Scientist: The target is a Sphingobacterium protein of the nicotinamide-nucleotide amidohydrolase family, or possibly one domain of it: MFKIDHGKLNTIAEELQARKLKLALTESMTGGFMSSVWSLQTEAGDYLMGNLVCFNEAVKVDVLGVPQELIAQFTAESMEVTEAMLVGLKKLFKADVFCAITGLAYQGKEKHPTAEPGDVFLAVSFGSRMLQRKLKFHARNAGDIYIQSFNAGMEMIGELLGLNSDPTTCNRDSCS

The starting binder is a nanobody, numbered sequentially along its chain: EVQLVESGGGLVQAGGSLRLSCVASGITISRDFLAWYRQPPGNERDWVATIFNGRTYYADSVKGRFTVSRDNAKNTLYLQMNSLEPEDTATYYCWDFQHDIWGQGTLVTVSS

A model of the two together, with the target as the first chain:
């Protein structure tokens, strides 16, 4: 069973607050779940700027300005589109830390041409630094994928902020 | 000042070739999503070509005739246009998605 790492969450939220850093997110697959978890911290309003849930492809284009051509070439569930969503988010929010996510939580009526259920694409930035990770999570339901996605995105943010993490606890398949 | 400046447009005979340049200043474009668009007279802007993450993409109407490239040392985006047709007549614009800026455009006229 996967759980939110509340200890790390508290530590990173306190760091954001102490440094007066602002966080903005855009989510496709996770539907607002990641932002909701960030909102649970005491005084979350000190760091949480907001979230753009761009679940449908049209919203990625119309709201974040993701070029239609990029979606046509790579699909909406790809590192390329996730990076473009991050760029679009940075144009819309005055924030310091940005997080974007796409992925596939379940197999729909038609097979996705390039992604499988459990594929997650995360991009985070702080200043001029950016991390991108393609991850594969194994779970029986979308909720477990959401939880694992949150923890991974949170750890990437912590890494950019210079907070210690133990590399030996990182699952090599989920970190690559 | 941050800007993109296109050049290299002009009048050319059908079947000819032309190379457009887009020079960036005030920003570095080496990792950016960069695109060429064109606006035929009296029409909307149409996508022509993109370079991003080491890959290039083309609209069907120009595939095999046009080539997009980037020279990071010169901070410049290029569009090589071969086998030009009258239907390629348009004002050509470069666009940087990261910075959301457009150039002023350069007119290409292809005569038969």
């Amino acid at each position: 069973m996967f759980k939110i790492d509340h200890g790390k969450l508290n530590t990173i939220a306190e760091e954001l607050q102490a440094r007066k850093l602002k966080l903005a997110l855009t989510e496709s697959m996770t539907g607002g779940f990641m932002s909701s978890v960030w909102s649970l911290q005491t005084e979350a309003g000190d760091y949480l700027m907001g979230n753009l849930v761009c679940f449908n492809e049209a919203v990625k284009v119309d709201v974040l300005g993701v070029p239609q051509e990029l979606i046509a070439q790579f699909t909406a569930e790809s590192m390329e589109v996730t990076e473009a969503m991050l760029v679009g988010l940075k144009k819309l929010f005055k924030a310091d830390v940005f997080c974007a996510i796409t992925g596939l939580a379940y197999q729909g009526k038609e097979k996705h041409p390039t992604a499988e259920p459990g594929d997650v694409f995360l991009a985070v930035s702080f200043g001029s630094r950016m991390l991108q990770r393609k991850l594969k999570f194994h779970a029986r339901n979308a909720g477990d994928i959401y939880i694992q996605s949150f923890n991974a995105g949170m750890e990437m943010i912590g890494e950019l902020l210079g907070l210690n993490s133990d590399p030996t606890t990182c699952n090599r398949d989920s970190c690559s | 000042e941050v800007q993109l400046v296109e050049s290299g447009g002009g009048l050319v005979q059908a079947g000819g070739s032309l190379r457009l340049s887009c020079v960036a200043s005030g920003i570095t474009i080496s990792r950016d999503f960069l695109a060429w668009y064109r606006q035929p007279p009296g029409n909307e802007r149409d996508w022509v070509a993109t370079i991003f993450n080491g890959r290039t993409y083309y609209a069907d109407s120009v595939k095999g005739r046009f080539t997009v490239s980037r020279d990071n040392a010169k901070n410049t985006l290029y569009l090589q246009m071969n086998s030009l047709e009258p239907e390629d007549t348009a004002t050509y614009y470069c666009w940087d998605f990261q910075h959301d800026i457009w150039g002023q455009g350069t007119l290409v006229t292809v005569s038969s």

What does the site look like?

Colleague: Helices supply hydrophobic residues such as L70, F74, A84 and V87, alongside polar Q73 and charged E80, E83 and K91. M130 and Q132 lie on a strand, and P67, S128 and R172 in loops. Nothing here comes from an assay, as every structure and every effect on binding is a model's prediction. The starting nanobody cannot be placed on the target with confidence.

Scientist: I'm thinking about Y57H+W95L for the binder. Worth it?

Colleague: Probably not; binding is predicted to fall. The substitutions shrink aromatic side chains in CDR2 and CDR3. Neither design has a reliable pose, so contacts cannot explain the drop. The starting design remains the parent, the one each variant is built on and compared with.

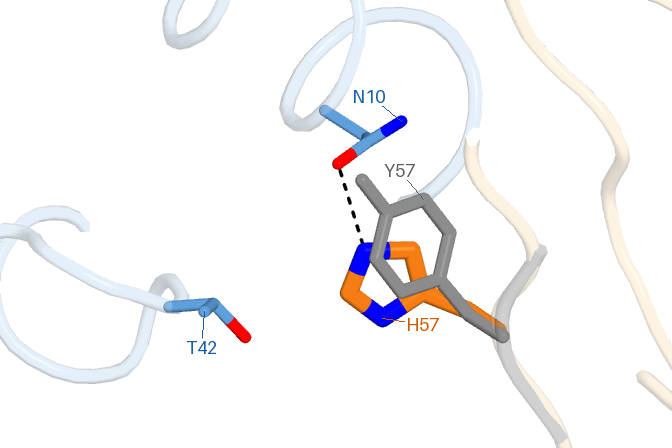
Y57H near target N10 and T42, with the old binder laid onto the new pose and, as in all close-ups, the old side chain gray, the new one orange and target residues blue. In every panel, a dashed line is a polar contact in that particular model; only those that persist from model to model count as bonds in the text.

Scientist: Does Q98S strengthen binding?

Colleague: Yes, predicted binding strengthens greatly. The nanobody now settles into a credible pose, with S98 in CDR3 just grazing target V87 and K91. So little contact hardly explains the gain, though the shorter side chain may let the loop seat where glutamine would not. This variant becomes the parent.

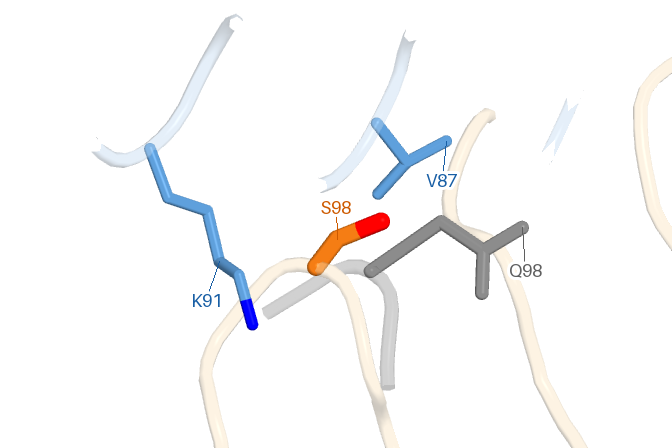
Q98S with target V87 and K91.

Scientist: Does the R31D+N53Y variant bind less well than the parent?

Colleague: No, it is predicted to bind far better. In CDR1, R31 only rested against target S128, whereas D31 also hydrogen-bonds to it. In CDR2, N53 lay against target M130 and hydrogen-bonded to Q132. Y53 gives up that bond, but covers both S128 and M130 and bonds to the S128 backbone. The binder's R55 also gains contact with target M79.

A better grip around S128 may be the reason, though the credit can't be divided. Both substitutions carry forward.

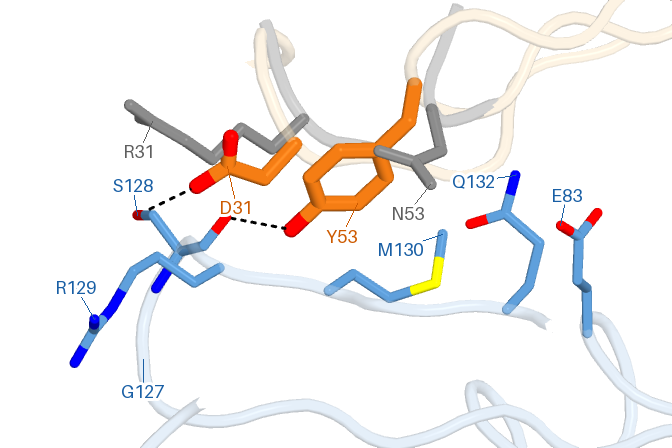
R31D+N53Y with target S128, M130 and Q132.

Scientist: What's your best estimate for R55Y: does it strengthen, weaken or preserve binding?

Colleague: It weakens it sharply, by this estimate. R55 in CDR2 forms salt bridges with target E80 and E83 and lies along M79 and Q132. Tyrosine contacts M130 and Q132, but has no charge to offer the glutamates. Hydrogen bonds from binder D31 and Y53 to target S128, and from the Y58 backbone to target Q73, also disappear. I infer that the arginine helps anchor the whole pose. The parent keeps it.

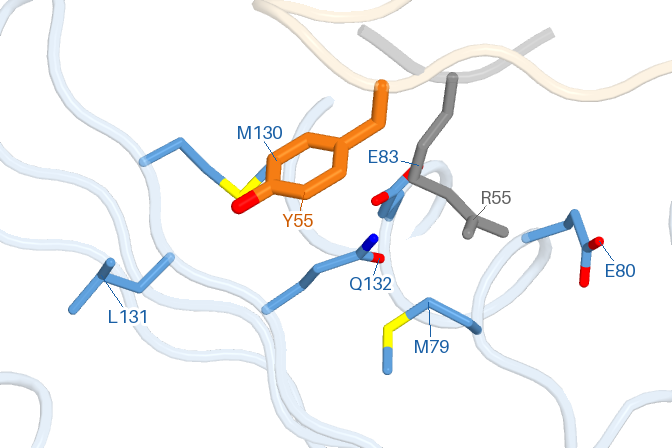
R55Y with target M79, E80, E83, M130 and Q132.

Scientist: Would F97L be worth making?

Colleague: Probably not; a large fall in binding is predicted. F97 in CDR3 sits against target G65, A84 and V87, and its backbone hydrogen-bonds to K91. Leucine touches P67 and V87 instead, and that bond is gone. Binder D31, R55 and D60 also lose their polar links to target S128, E80 and Q73, respectively. Glycine and alanine leave room for a broad ring, which leucine apparently cannot replace despite being hydrophobic. F97 stays.

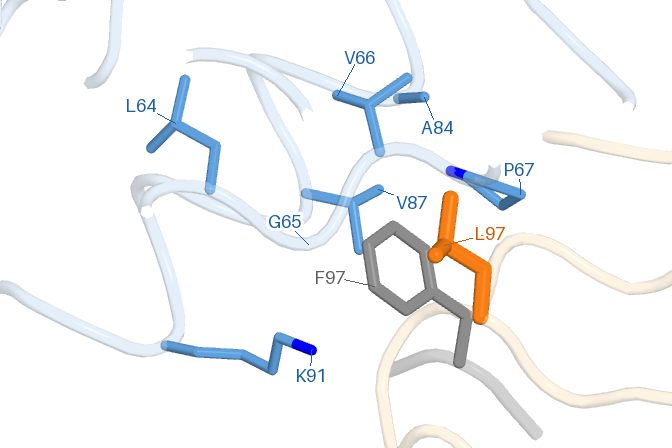
F97L with target G65, P67, A84, V87 and K91.

Scientist: Does T28D+F33W strengthen binding?

Colleague: Yes, the prediction is stronger binding. Both positions are in CDR1. T28 had no steady contact, and D28 only brushes target R172. W33 keeps the phenylalanine's contacts with target L70 and V87 but loses A84.

The clearer change is nearby, where binder S30 and Y53 now meet target R172 and D31 forms a salt bridge with it. The added negative charge might attract that arginine, or the larger ring might shift the loop; this pair can't tell us which. It becomes the new parent.

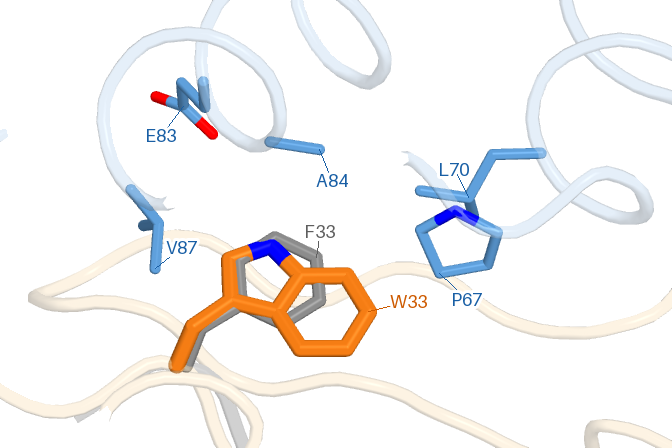
F33W with target L70, A84 and V87.

Scientist: Does the Y57N variant bind less well than the parent?

Colleague: Yes, less well in the model. Y57 in CDR2 lies against target E80 and hydrogen-bonds to E83. Asparagine, probably too short to do the same, touches F74 instead. Binder W47 picks up target Q73, but S30, D31 and Y53 all let go of target R172. The tyrosine's reach seems to help position the binder, and it is retained.

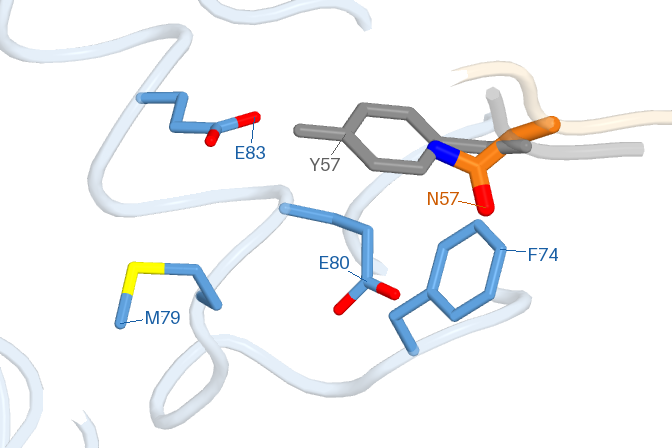
Y57N with target F74, E80 and E83.

Scientist: Would you expect D31R+W33Y to strengthen, weaken or preserve binding?

Colleague: To weaken it a great deal, by this estimate. Restoring R31 keeps contact with target S128 but removes both the hydrogen bond to it and the salt bridge with R172. Y33 touches target A84 and V87 but loses L70. Binder S30 and Y53 also part from target R172, and Y53 from C175.

A positive charge near R172 is a plausible problem, but the smaller, more polar ring could contribute too. The parent is unchanged.

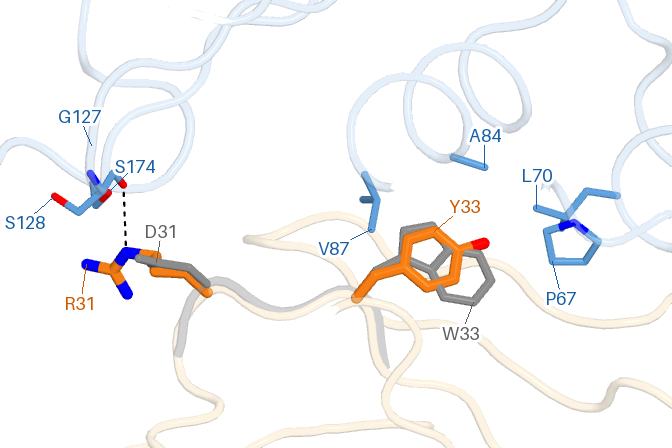
D31R+W33Y with target L70, A84, V87 and S128.

Scientist: I'm considering Y57F+F97P. Worth it?

Colleague: Probably not; predicted binding drops steeply, and the variant has no dependable pose. F57 lacks the hydroxyl with which tyrosine can bond to target E83. Proline removes the ring that sat against target G65, A84 and V87, and constrains the CDR3 backbone. Either could be harmful, so I can't apportion the loss. Neither is kept.

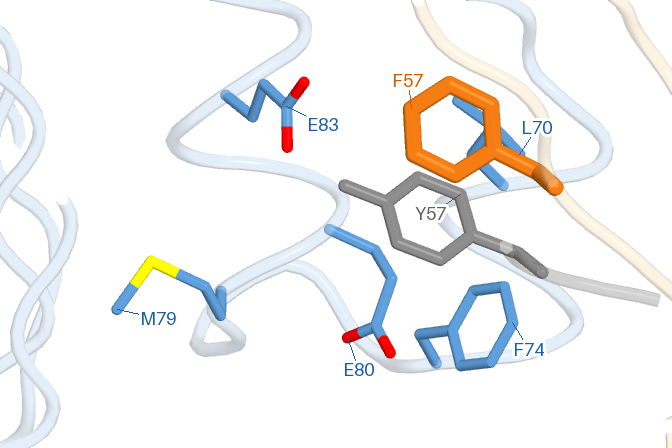
Y57F with target F74, E80 and E83.

Scientist: Does G54K+W95Y strengthen binding?

Colleague: No, binding is predicted to get much weaker, and the placement becomes uncertain. In the parent, G54 in CDR2 skims target R172 and C175, while W95 in CDR3 rests on P67. Lysine would add bulk and positive charge beside an arginine, and tyrosine offers the proline a smaller aromatic face. Those are possibilities only, since neither substitution is isolated. The parent stands.

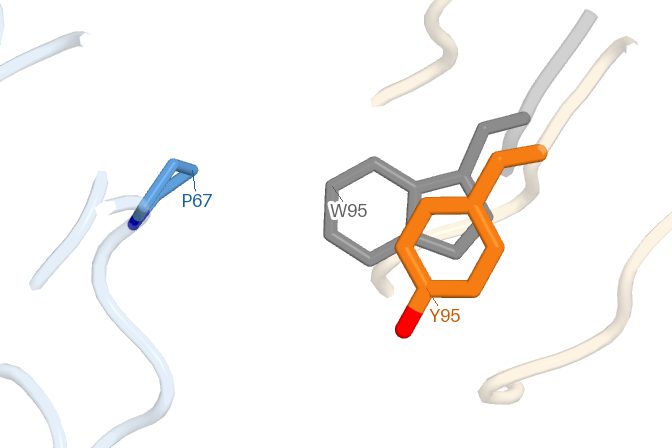
W95Y with target P67.

Scientist: Does A59Y+F97H bind less well than the parent?

Colleague: Yes, far less well by prediction, with no trustworthy pose. A59 in CDR2 lightly touches target Q73, and tyrosine might crowd that spot. Histidine keeps a ring at binder position 97, but a smaller, polar one that may suit target A84 and V87 poorly. That fits the leucine result, although A59Y could share the blame. Both are dropped.

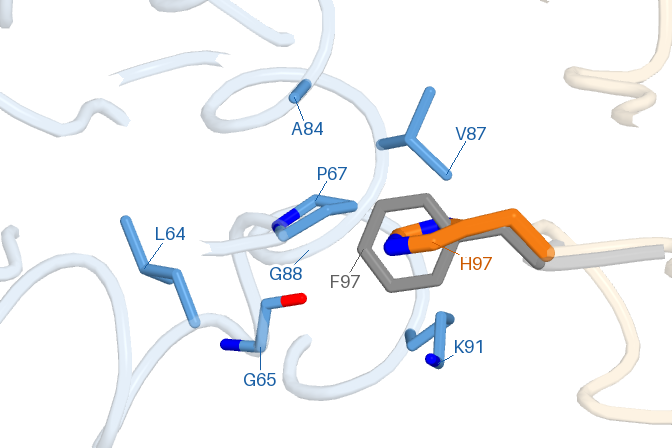
F97H with target G65, A84, V87 and K91, with the variant laid onto the earlier design's pose.

Scientist: What's your estimate for S30T+F97T: stronger, weaker or preserved?

Colleague: Much weaker, by this estimate, and again the model cannot place the binder reliably. S30 in CDR1 touches and hydrogen-bonds to target R172; threonine keeps a hydroxyl but adds a methyl. T97 is the more drastic change, putting a short polar side chain where the ring met target G65, A84 and V87. I suspect it more, though the pair doesn't settle that. We keep the parent.

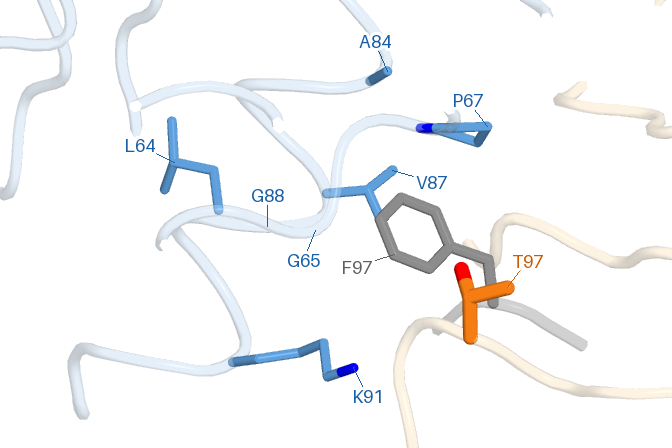
F97T with target G65, A84, V87 and K91.

Scientist: Is F52Y+D100N worth it?

Colleague: Probably not; binding is predicted to fall a long way. Y52 in CDR2 keeps the phenylalanine's contacts with target E83, V87 and M130. In CDR3, however, D100 had a salt bridge with target K91, which neutral asparagine merely grazes. Binder S30, D31 and Y53 also lose target R172. The missing charge looks the likelier cause, but this variant alone can't show it. Neither substitution carries forward.

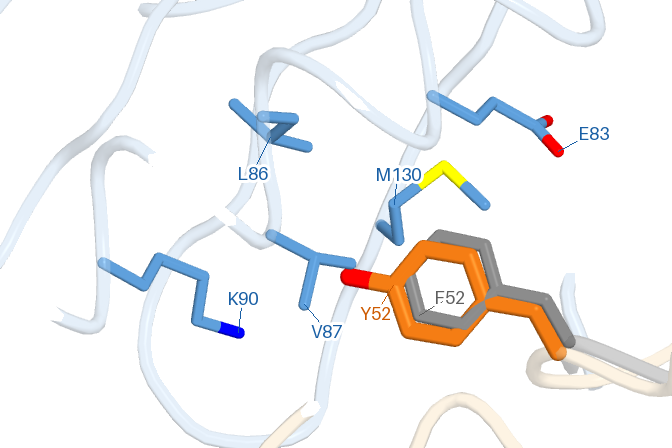
F52Y, from F52Y+D100N, with target E83, V87 and M130.

Scientist: Does F52Y+S98T strengthen binding?

Colleague: No, predicted binding stays about the same. Y52 again meets target E83, V87 and M130, and T98 touches V87 and K91 as lightly as serine does. The extra hydroxyl at 52 seems tolerated, which points to D100N as the main cause of the previous loss. With no gain, the parent stays.

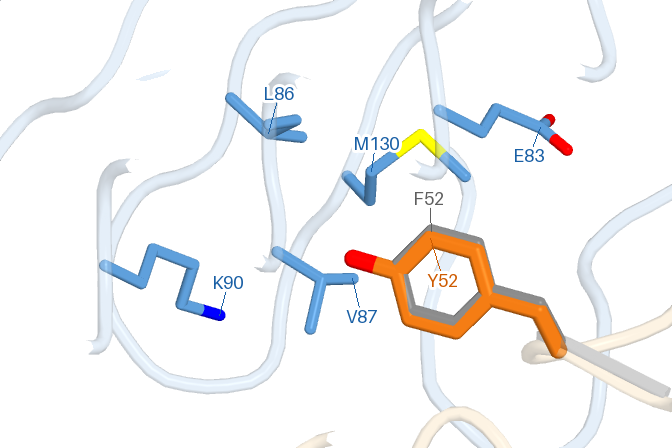
F52Y, from F52Y+S98T, with target E83, V87 and M130.

Scientist: Does S98T alone bind less well than the parent?

Colleague: No, about as well in the model. Its faint contact with target V87 and K91 is unchanged, so there is apparently room for a methyl but little to gain from it. This also suggests that F52Y was neutral in the last pair. Serine stays.

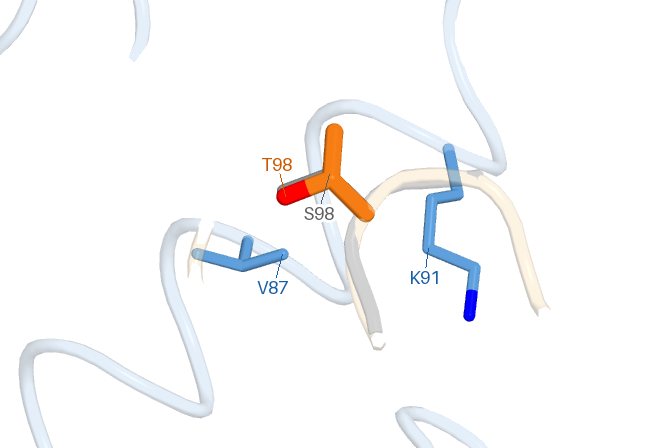
S98T with target V87 and K91.

Scientist: Which design is best overall?

Colleague: The one carrying T28D+R31D+F33W+N53Y+Q98S, which has a confidently modelled interface and is predicted to bind far better than the start: EVQLVESGGGLVQAGGSLRLSCVASGIDISDDWLAWYRQPPGNERDWVATIFYGRTYYADSVKGRFTVSRDNAKNTLYLQMNSLEPEDTATYYCWDFSHDIWGQGTLVTVSS

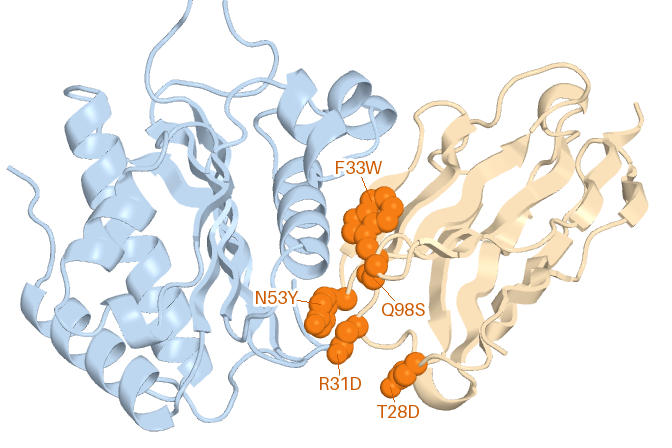
The final complex, with the target pale blue, the binder pale orange and the side chains that differ from the start as orange spheres.

Scientist: So what does this target want from a binder?

Colleague: The predictions favor aromatic side chains over its hydrophobic surface: F97 against target G65, A84 and V87, W33 against L70 and V87, and phenylalanine or tyrosine at 52 against V87 and M130. Binder W47 and W95 cover target F74 and P67, respectively, though their individual worth is unresolved.

Around that core, they favor matched charges, with binder R55 at target E83, D31 at R172 and D100 at K91. Hydrogen bonds complete the fit: binder Y53 and D31 to target S128, Y57 to E83, S30 to R172, and D60 and the Y58 backbone to Q73. Position 98 does best with a small side chain, serine or threonine.

The clearest things to avoid are glutamine at 98, replacing F97, removing the charge at 55 and shortening Y57. With less certainty, because those substitutions came in pairs, the predictions also argue against neutralizing D100 or putting positive charge near target R172.